Tuning an antibody against a ribosomal subunit interface protein

The surface this antibody covers is mostly a stretch of beta strands, with loops and helices at its edges, where charged side chains lie beside hydrophobic ones. It belongs to the ribosomal subunit interface protein from Katanobacteria.

Target sequence: MPKQIQSDNMDLTPSMKVLAEQKLIPLEAHLGDRESAEAEIRVVMNKAHEQDRFQSKVELLVGGKTYFGESVDFSLETSLIKAVDEVDKQYIKEKEKTKDRNWEESRQAKRLSEDELKNNQPDSDITGA

Starting antibody Fv: VH: QITLKESGPTLVKPTQTLTLTCTFSGFSMSTIGVSVSWIRQPPGKALEWLASITYRDIKYNNPSLKSRLTVTKDTSKNQVVLTMTNMDPVDTATYYCARPSPKHMFMASFGIWGQGTLVTVSS VL: DIQMTQSPSSLSTSVGDRVTITCRASQDINKLLAWYQQKPGKAPKLLIYAADNLESGVASRFSGSGSGTDFTFTISSLQPEDVATYFCQQTLDAPYTFGQGTKLEIK

A model of the two together, with the target as the first chain:
Amino acid sequence: MPKQIQSDNMDLTPSMKVLAEQKLIPLEAHLGDRESAEAEIRVVMNKAHEQDRFQSKVELLVGGKTYFGESVDFSLETSLIKAVDEVDKQYIKEKEKTKDRNWEESRQAKRLSEDELKNNQPDSDITGA
Amino acid sequence: QITLKESGPTLVKPTQTLTLTCTFSGFSMSTIGVSVSWIRQPPGKALEWLASITYRDIKYNNPSLKSRLTVTKDTSKNQVVLTMTNMDPVDTATYYCARPSPKHMFMASFGIWGQGTLVTVSS
Amino acid sequence: DIQMTQSPSSLSTSVGDRVTITCRASQDINKLLAWYQQKPGKAPKLLIYAADNLESGVASRFSGSGSGTDFTFTISSLQPEDVATYFCQQTLDAPYTFGQGTKLEIK
């Protein structure tokens, strides 16, 4: 899964990049294999315009749907944790709604077009590169 | 500086296929996170998002038009191409290509637009 | 599809006045809403993304607020160059739908 970790106004050290990757692990764990293939994450860690504060922004894109979190804190780590947590909560909430709808739709599809699903027609490739 | 420009026919007859090209500079479709979208606006009406294509060649089409729309990219020419079949007078609109700003590339908030091209569908 | 409804459809007010435009989504879109300005014969200009984030290079008199289904766009002190149509867009999920617009005029 592609990840972009950057800053607009400070130099990111290797330890800051590792911190960002570590804090993303719980969010990545909520992605299934198919969702991970269509997913991208962007993390921006900045010095905030408020003195001695940091701002983190996290964007998760999955199949044309965007989840966004942002936070400002005195600690870079805390701003990042809060931003990731906002994205994670949104994703989990939406995944629970989607799981319920997909389960119902799957039951209807099995009743109405099960033989059509078995014709082995492949879906289109999600990458053209 | 990032720029986009739409090109193609300005007059199309009903049932014909429209082909529009978005030519851009200041970025490449090989740049990680980049996408380009097509949006139209009928005269005096709301904007309508049509389609998007990403640097990974992932494509999203408006479901109301998906059978009529094809979006492709040519990375070496810095172009994205929209093809729309079976044009009708209701498709008369200004057609834009646009992309998200670099600071929020995964959002469908379009910070950079072409100037637009008016396409009239008339007998 | 997510429907976006703006209010009012048109507004006429004086230079220096505070302007408020509202946008309602047909379902919860969190903060994923953008505001645009469009002048006649021109492409739209993005002013605000994610409900309350000001786009780079946009004047600070423009602001946005809201989450869920109800959103507000504000011009703190109207300037002559702000005569335009303003519209919202949900950016949560494709198809990314737009409001019908609010035409802003100066008396």

All structures here are modeled, and every binding outcome is a prediction drawn from them, not a measurement. Residues are numbered sequentially along each chain. Each trial mutates the baseline, the best design so far, and is compared with it.

Trial 1. What does heavy-chain Tyr60→Phe + light-chain Asp93→Ile do?

Prediction: Affinity decreases, so neither mutation is kept. The CDR-H2 ring still rests against target Gly63 and Gly64, and the CDR-L3 isoleucine still meets target Lys65. The antibody shifts and gains light-chain contacts, leaving the decrease without an obvious cause.

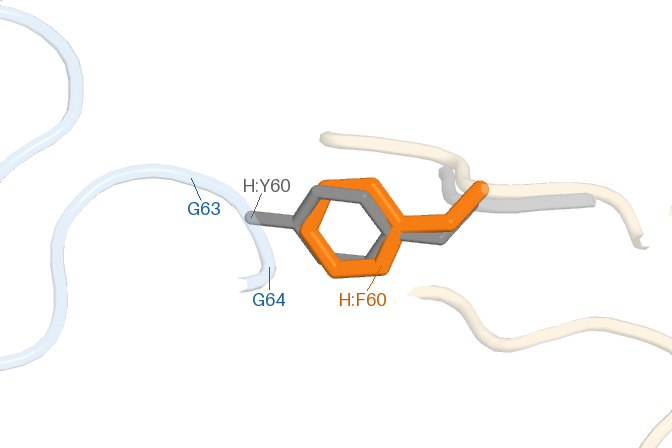
Heavy-chain Tyr60→Phe beside target Gly63 and Gly64, with the old side chain gray, the new one orange and target residues blue. Each close-up shows one of several predicted models, with close polar atoms joined by dashes; the text follows the consensus of the predictions, so the two can differ.

Trial 2. How does heavy-chain Arg56→Phe + light-chain Tyr49→Phe fare?

Prediction: Affinity decreases sharply, and the baseline stays. The CDR-H2 arginine lies against target Pro2, hydrogen-bonds to the Ala37 backbone and forms a salt bridge with Glu40. The framework tyrosine hydrogen-bonds to target Lys57. Phenylalanine cannot supply those polar bonds, which may be why the variant cannot be placed reliably.

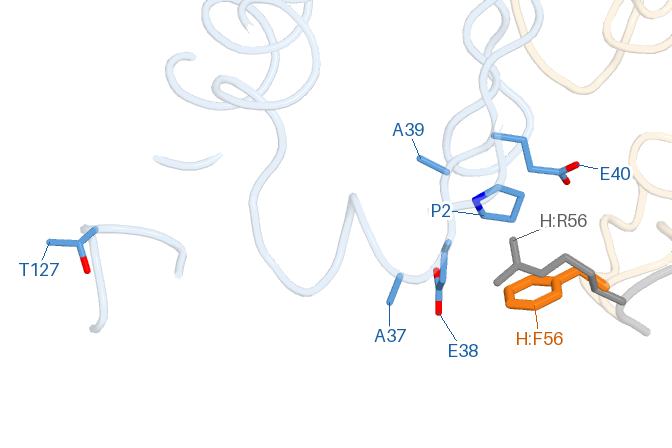
Heavy-chain Arg56→Phe near target Pro2, Ala37 and Glu40.

Trial 3. What follows from heavy-chain Arg56→Lys + heavy-chain Met107→Val?

Prediction: Affinity is about unchanged, and the pair is not adopted. Lysine preserves the contacts with target Pro2 and Ala37 but not the Glu40 salt bridge, suggesting that the bridge is dispensable. In CDR-H3, valine touches target Leu61, whereas methionine reaches Glu59 and Phe68.

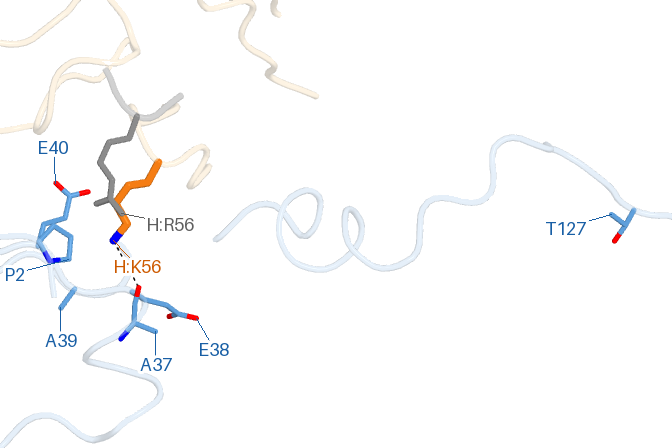
Heavy-chain Arg56→Lys with target Pro2, Ala37 and Glu40.

Trial 4. What happens with heavy-chain Tyr60→Pro?

Prediction: A large decrease in affinity rules it out. Tyrosine covers the target's Gly63 and Gly64 loop, while proline makes no lasting contact. Glycines leave backbone exposed for a flat ring to lie on, and proline probably gives up that fit. It may also distort CDR-H2.

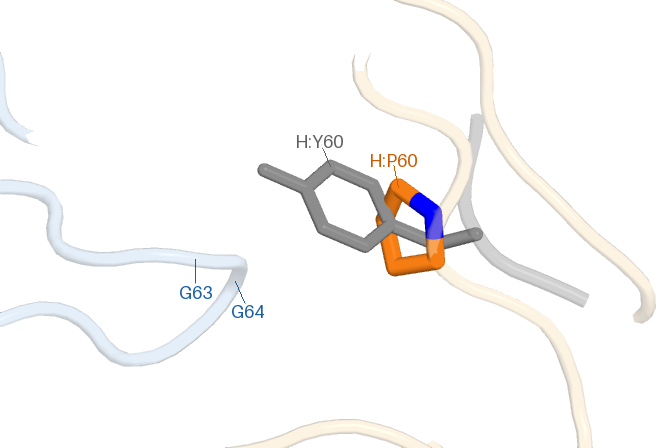
Heavy-chain Tyr60→Pro beside target Gly63 and Gly64.

Trial 5. What about heavy-chain Tyr55→Arg + heavy-chain Asp57→Ile?

Prediction: Affinity decreases steeply, and both CDR-H2 mutations are dropped. The tyrosine presses against target Glu40 and hydrogen-bonds to it, while the aspartate has no stable partner on the target. Arginine might seem a natural match for glutamate, but the model finds no dependable binding arrangement, so the cause stays unclear.

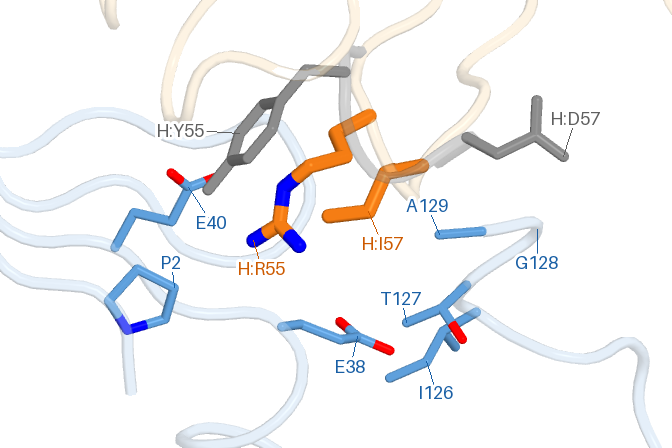
Heavy-chain Tyr55→Arg + heavy-chain Asp57→Ile, overlaid on the earlier pose near target Pro2, Glu38 and Glu40.

Trial 6. What does heavy-chain Ile32→Met + heavy-chain Tyr55→Trp do?

Prediction: Affinity increases, and both mutations enter the baseline. The CDR-H1 methionine retains the contacts with target Gln4, and the CDR-H2 tryptophan retains packing and a hydrogen bond with target Glu40. Both now also reach target Pro2. Covering that nonpolar ring without sacrificing a polar bond plausibly helps, though neither mutation can be credited alone.

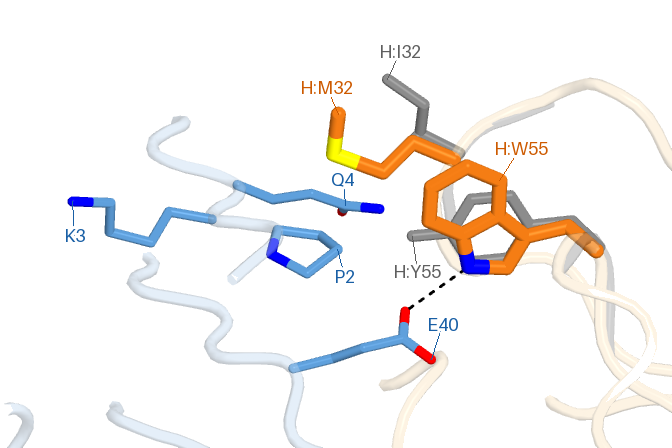
Heavy-chain Ile32→Met + heavy-chain Tyr55→Trp near target Pro2, Gln4 and Glu40, with the old binder overlaid on the new pose.

Trial 7. How does heavy-chain Thr54→Asn + light-chain Ala94→Ile fare?

Prediction: Affinity increases, making this the new baseline. The CDR-H2 asparagine grazes target Glu40, where threonine has no steady contact. The CDR-L3 isoleucine only brushes target Gly63 and Gly64, losing alanine's backbone hydrogen bonds to Gly64 and Lys110. The benefit may be indirect, since heavy-chain Ile58 now leans on target Glu38 and heavy-chain Tyr60 hydrogen-bonds to it.

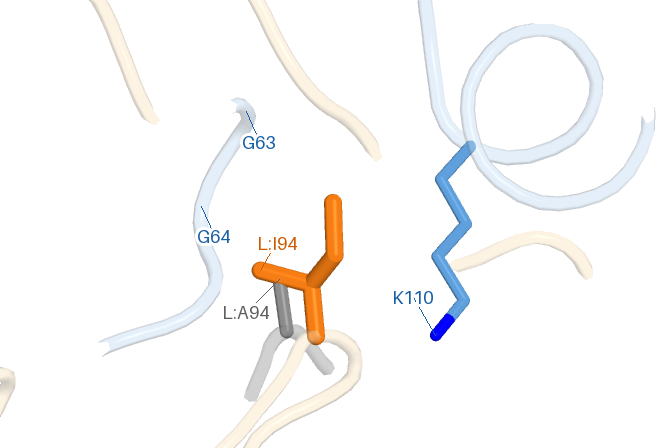
Light-chain Ala94→Ile with target Gly63, Gly64 and Lys110.

Trial 8. What happens with light-chain Leu32→Tyr?

Prediction: Affinity decreases, so leucine stays in CDR-L1. Tyrosine keeps the packing against target Thr66 and Phe68, adds Tyr67, and hydrogen-bonds to Gln90 and the Phe68 backbone. Losses elsewhere may outweigh these gains. They include the salt bridge from light-chain Lys31 to target Glu70 and the backbone hydrogen bond from heavy-chain Phe106 to target Glu59.

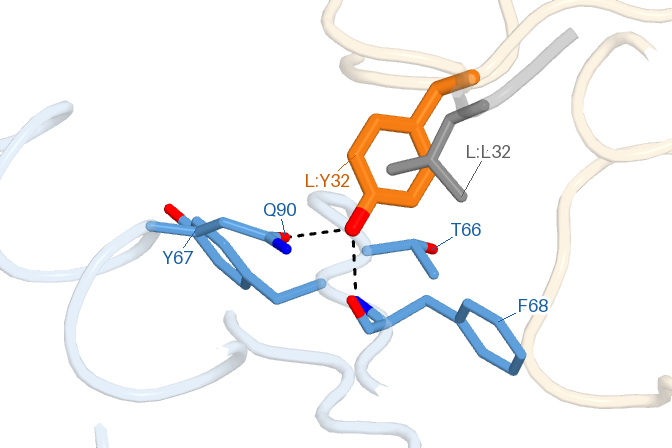
Light-chain Leu32→Tyr among target Thr66, Tyr67, Phe68 and Gln90.

Trial 9. What follows from light-chain Leu92→Tyr?

Prediction: Affinity holds about level, and the baseline stands. Either CDR-L3 residue lies against target Lys65 and pairs its backbone with that of Thr66. Tyrosine adds a hydrogen bond to target Glu94, perhaps worth little because water competes for the same groups.

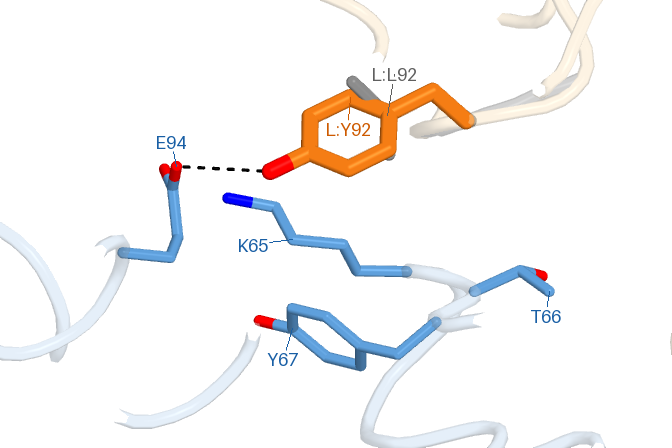
Light-chain Leu92→Tyr with target Lys65, Thr66 and Glu94.

Trial 10. What about heavy-chain Phe106→Leu?

Prediction: Affinity increases, and leucine is carried forward. This CDR-H3 residue still sits on target Glu40, Ile41, Arg42 and Glu59 and keeps its backbone bond to Glu59, but lets go of Gln4, Leu61 and Thr66.

The smaller side chain may let its neighbors settle. Heavy-chain Asn54 now hydrogen-bonds to target Glu40, heavy-chain Met105 meets target Arg42, and the light-chain Thr91 backbone bonds to target Thr66. The predicted gain comes even though heavy-chain Arg56 loses its salt bridge.

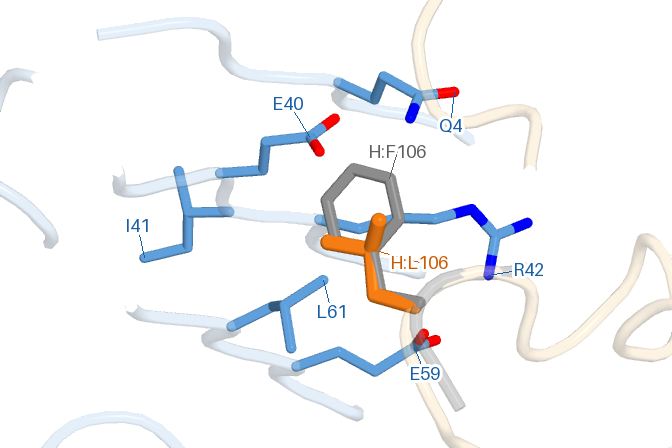
Heavy-chain Phe106→Leu among target Glu40, Ile41, Arg42, Glu59 and Leu61.

Trial 11. What does light-chain Leu92→Phe + light-chain Ile94→Glu do?

Prediction: There is little change in affinity, and neither CDR-L3 mutation is kept. Phenylalanine maintains the backbone bond with target Thr66 and contact with Glu94, but loses Lys65. The baseline's isoleucine now engages target Lys110, whereas glutamate only skims Gly63 and Gly64. A new hydrogen bond from light-chain Asn30 to target Lys93 may compensate.

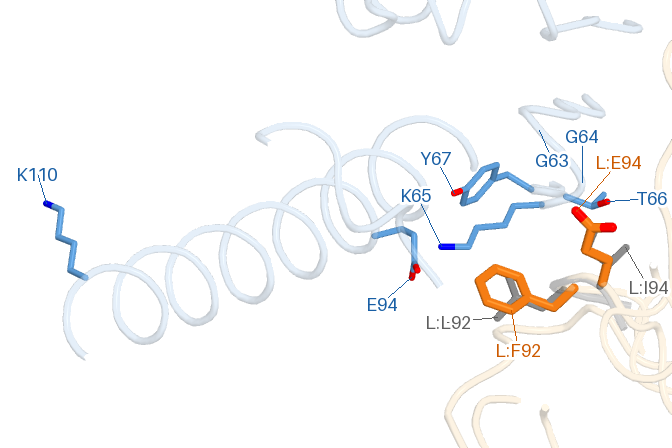
Light-chain Leu92→Phe + light-chain Ile94→Glu near target Gly64, Lys65, Thr66, Glu94 and Lys110.

Trial 12. How does heavy-chain Trp55→Tyr + heavy-chain His104→Tyr fare?

Prediction: Affinity decreases, leaving the baseline in place. The restored CDR-H2 tyrosine still bonds to target Glu40, but both it and heavy-chain Met32 lose touch with target Pro2. In CDR-H3, histidine and tyrosine alike hardly reach target Arg42 and Glu59. This points again to covering Pro2, although the paired mutation prevents a clean test.

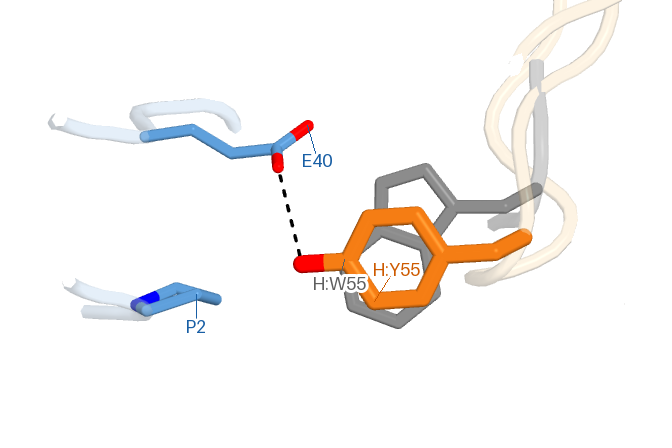
Heavy-chain Trp55→Tyr beside target Pro2 and Glu40.

Trial 13. What happens with heavy-chain Arg56→Trp + heavy-chain Met107→Asp?

Prediction: Affinity decreases greatly, and the pair is discarded. No trustworthy complex emerges, so any explanation is tentative. Tryptophan may not fit where arginine meets target Pro2 and Ala37. Aspartate would replace methionine's packing against target Glu59 and Phe68 with a negative charge beside that glutamate.

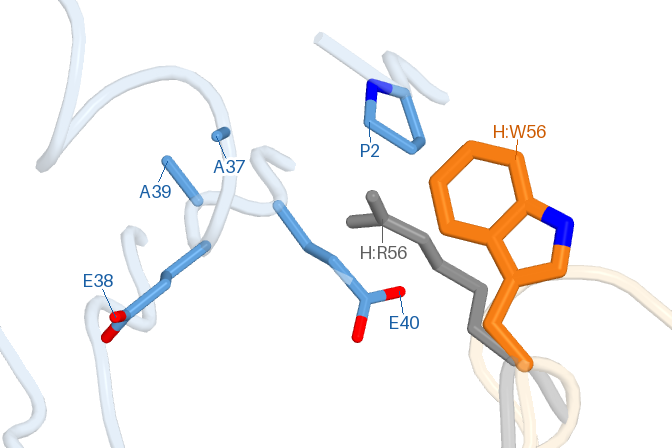
Heavy-chain Arg56→Trp, overlaid on the earlier pose near target Pro2, Ala37 and Glu40.

Trial 14. What follows from heavy-chain Arg56→Leu + heavy-chain Leu106→Pro?

Prediction: The decrease in affinity is large, and neither mutation is kept. The CDR-H2 leucine scarcely reaches target Pro2 and Ala37. Proline retains only a faint contact with target Glu59 and lacks the backbone NH needed to donate a hydrogen bond. The antibody shifts, and heavy-chain Pro102 loses its backbone bond to target Arg42. Either mutation could be responsible.

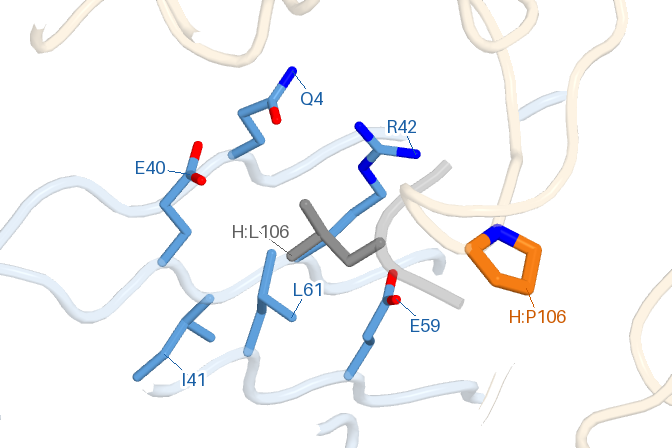
Heavy-chain Leu106→Pro with target Glu40, Ile41, Arg42 and Glu59.

The best design overall is the baseline from trial 10, with a confidently modeled interface and predicted affinity far above the start. It carries heavy-chain Ile32→Met + Thr54→Asn + Tyr55→Trp + Phe106→Leu, together with light-chain Ala94→Ile.

Final sequence: VH: QITLKESGPTLVKPTQTLTLTCTFSGFSMSTMGVSVSWIRQPPGKALEWLASINWRDIKYNNPSLKSRLTVTKDTSKNQVVLTMTNMDPVDTATYYCARPSPKHMLMASFGIWGQGTLVTVSS VL: DIQMTQSPSSLSTSVGDRVTITCRASQDINKLLAWYQQKPGKAPKLLIYAADNLESGVASRFSGSGSGTDFTFTISSLQPEDVATYFCQQTLDIPYTFGQGTKLEIK

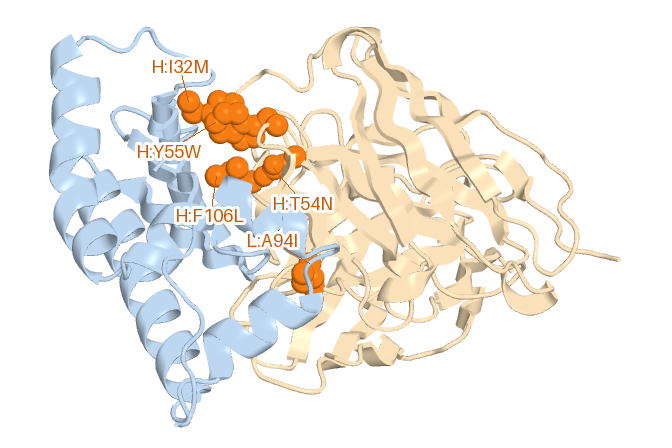
The final complex, with the target pale blue, the binder pale orange and side chains that differ from the start as orange spheres.

What does this target want from a binder? On its strands, the predictions favor hydrophobic CDR-H3 side chains on a backbone free to hydrogen-bond with target Arg42 and Glu59. Leucine over phenylalanine at heavy-chain 106 is the one gain traced to a single mutation. Around target Pro2, Gln4 and Glu40, they favor nonpolar cover combined with hydrogen-bond donors, as supplied by heavy-chain Met32, Asn54 and Trp55.

The predictions also favor a long, positive side chain at heavy-chain 56, though it is only tested in pairs, and an aromatic ring at heavy-chain 60 over the target's glycine loop. Light-chain 32 does better with leucine than tyrosine, while light-chain 92 accepts leucine or an aromatic residue, each keeping the backbone bond to target Thr66.

They argue against proline at heavy-chain 60 and, less certainly, against proline at heavy-chain 106, arginine at heavy-chain 55 and aspartate at heavy-chain 107. Extra local contacts alone do not ensure higher predicted affinity, so check what each mutation costs the rest of the interface.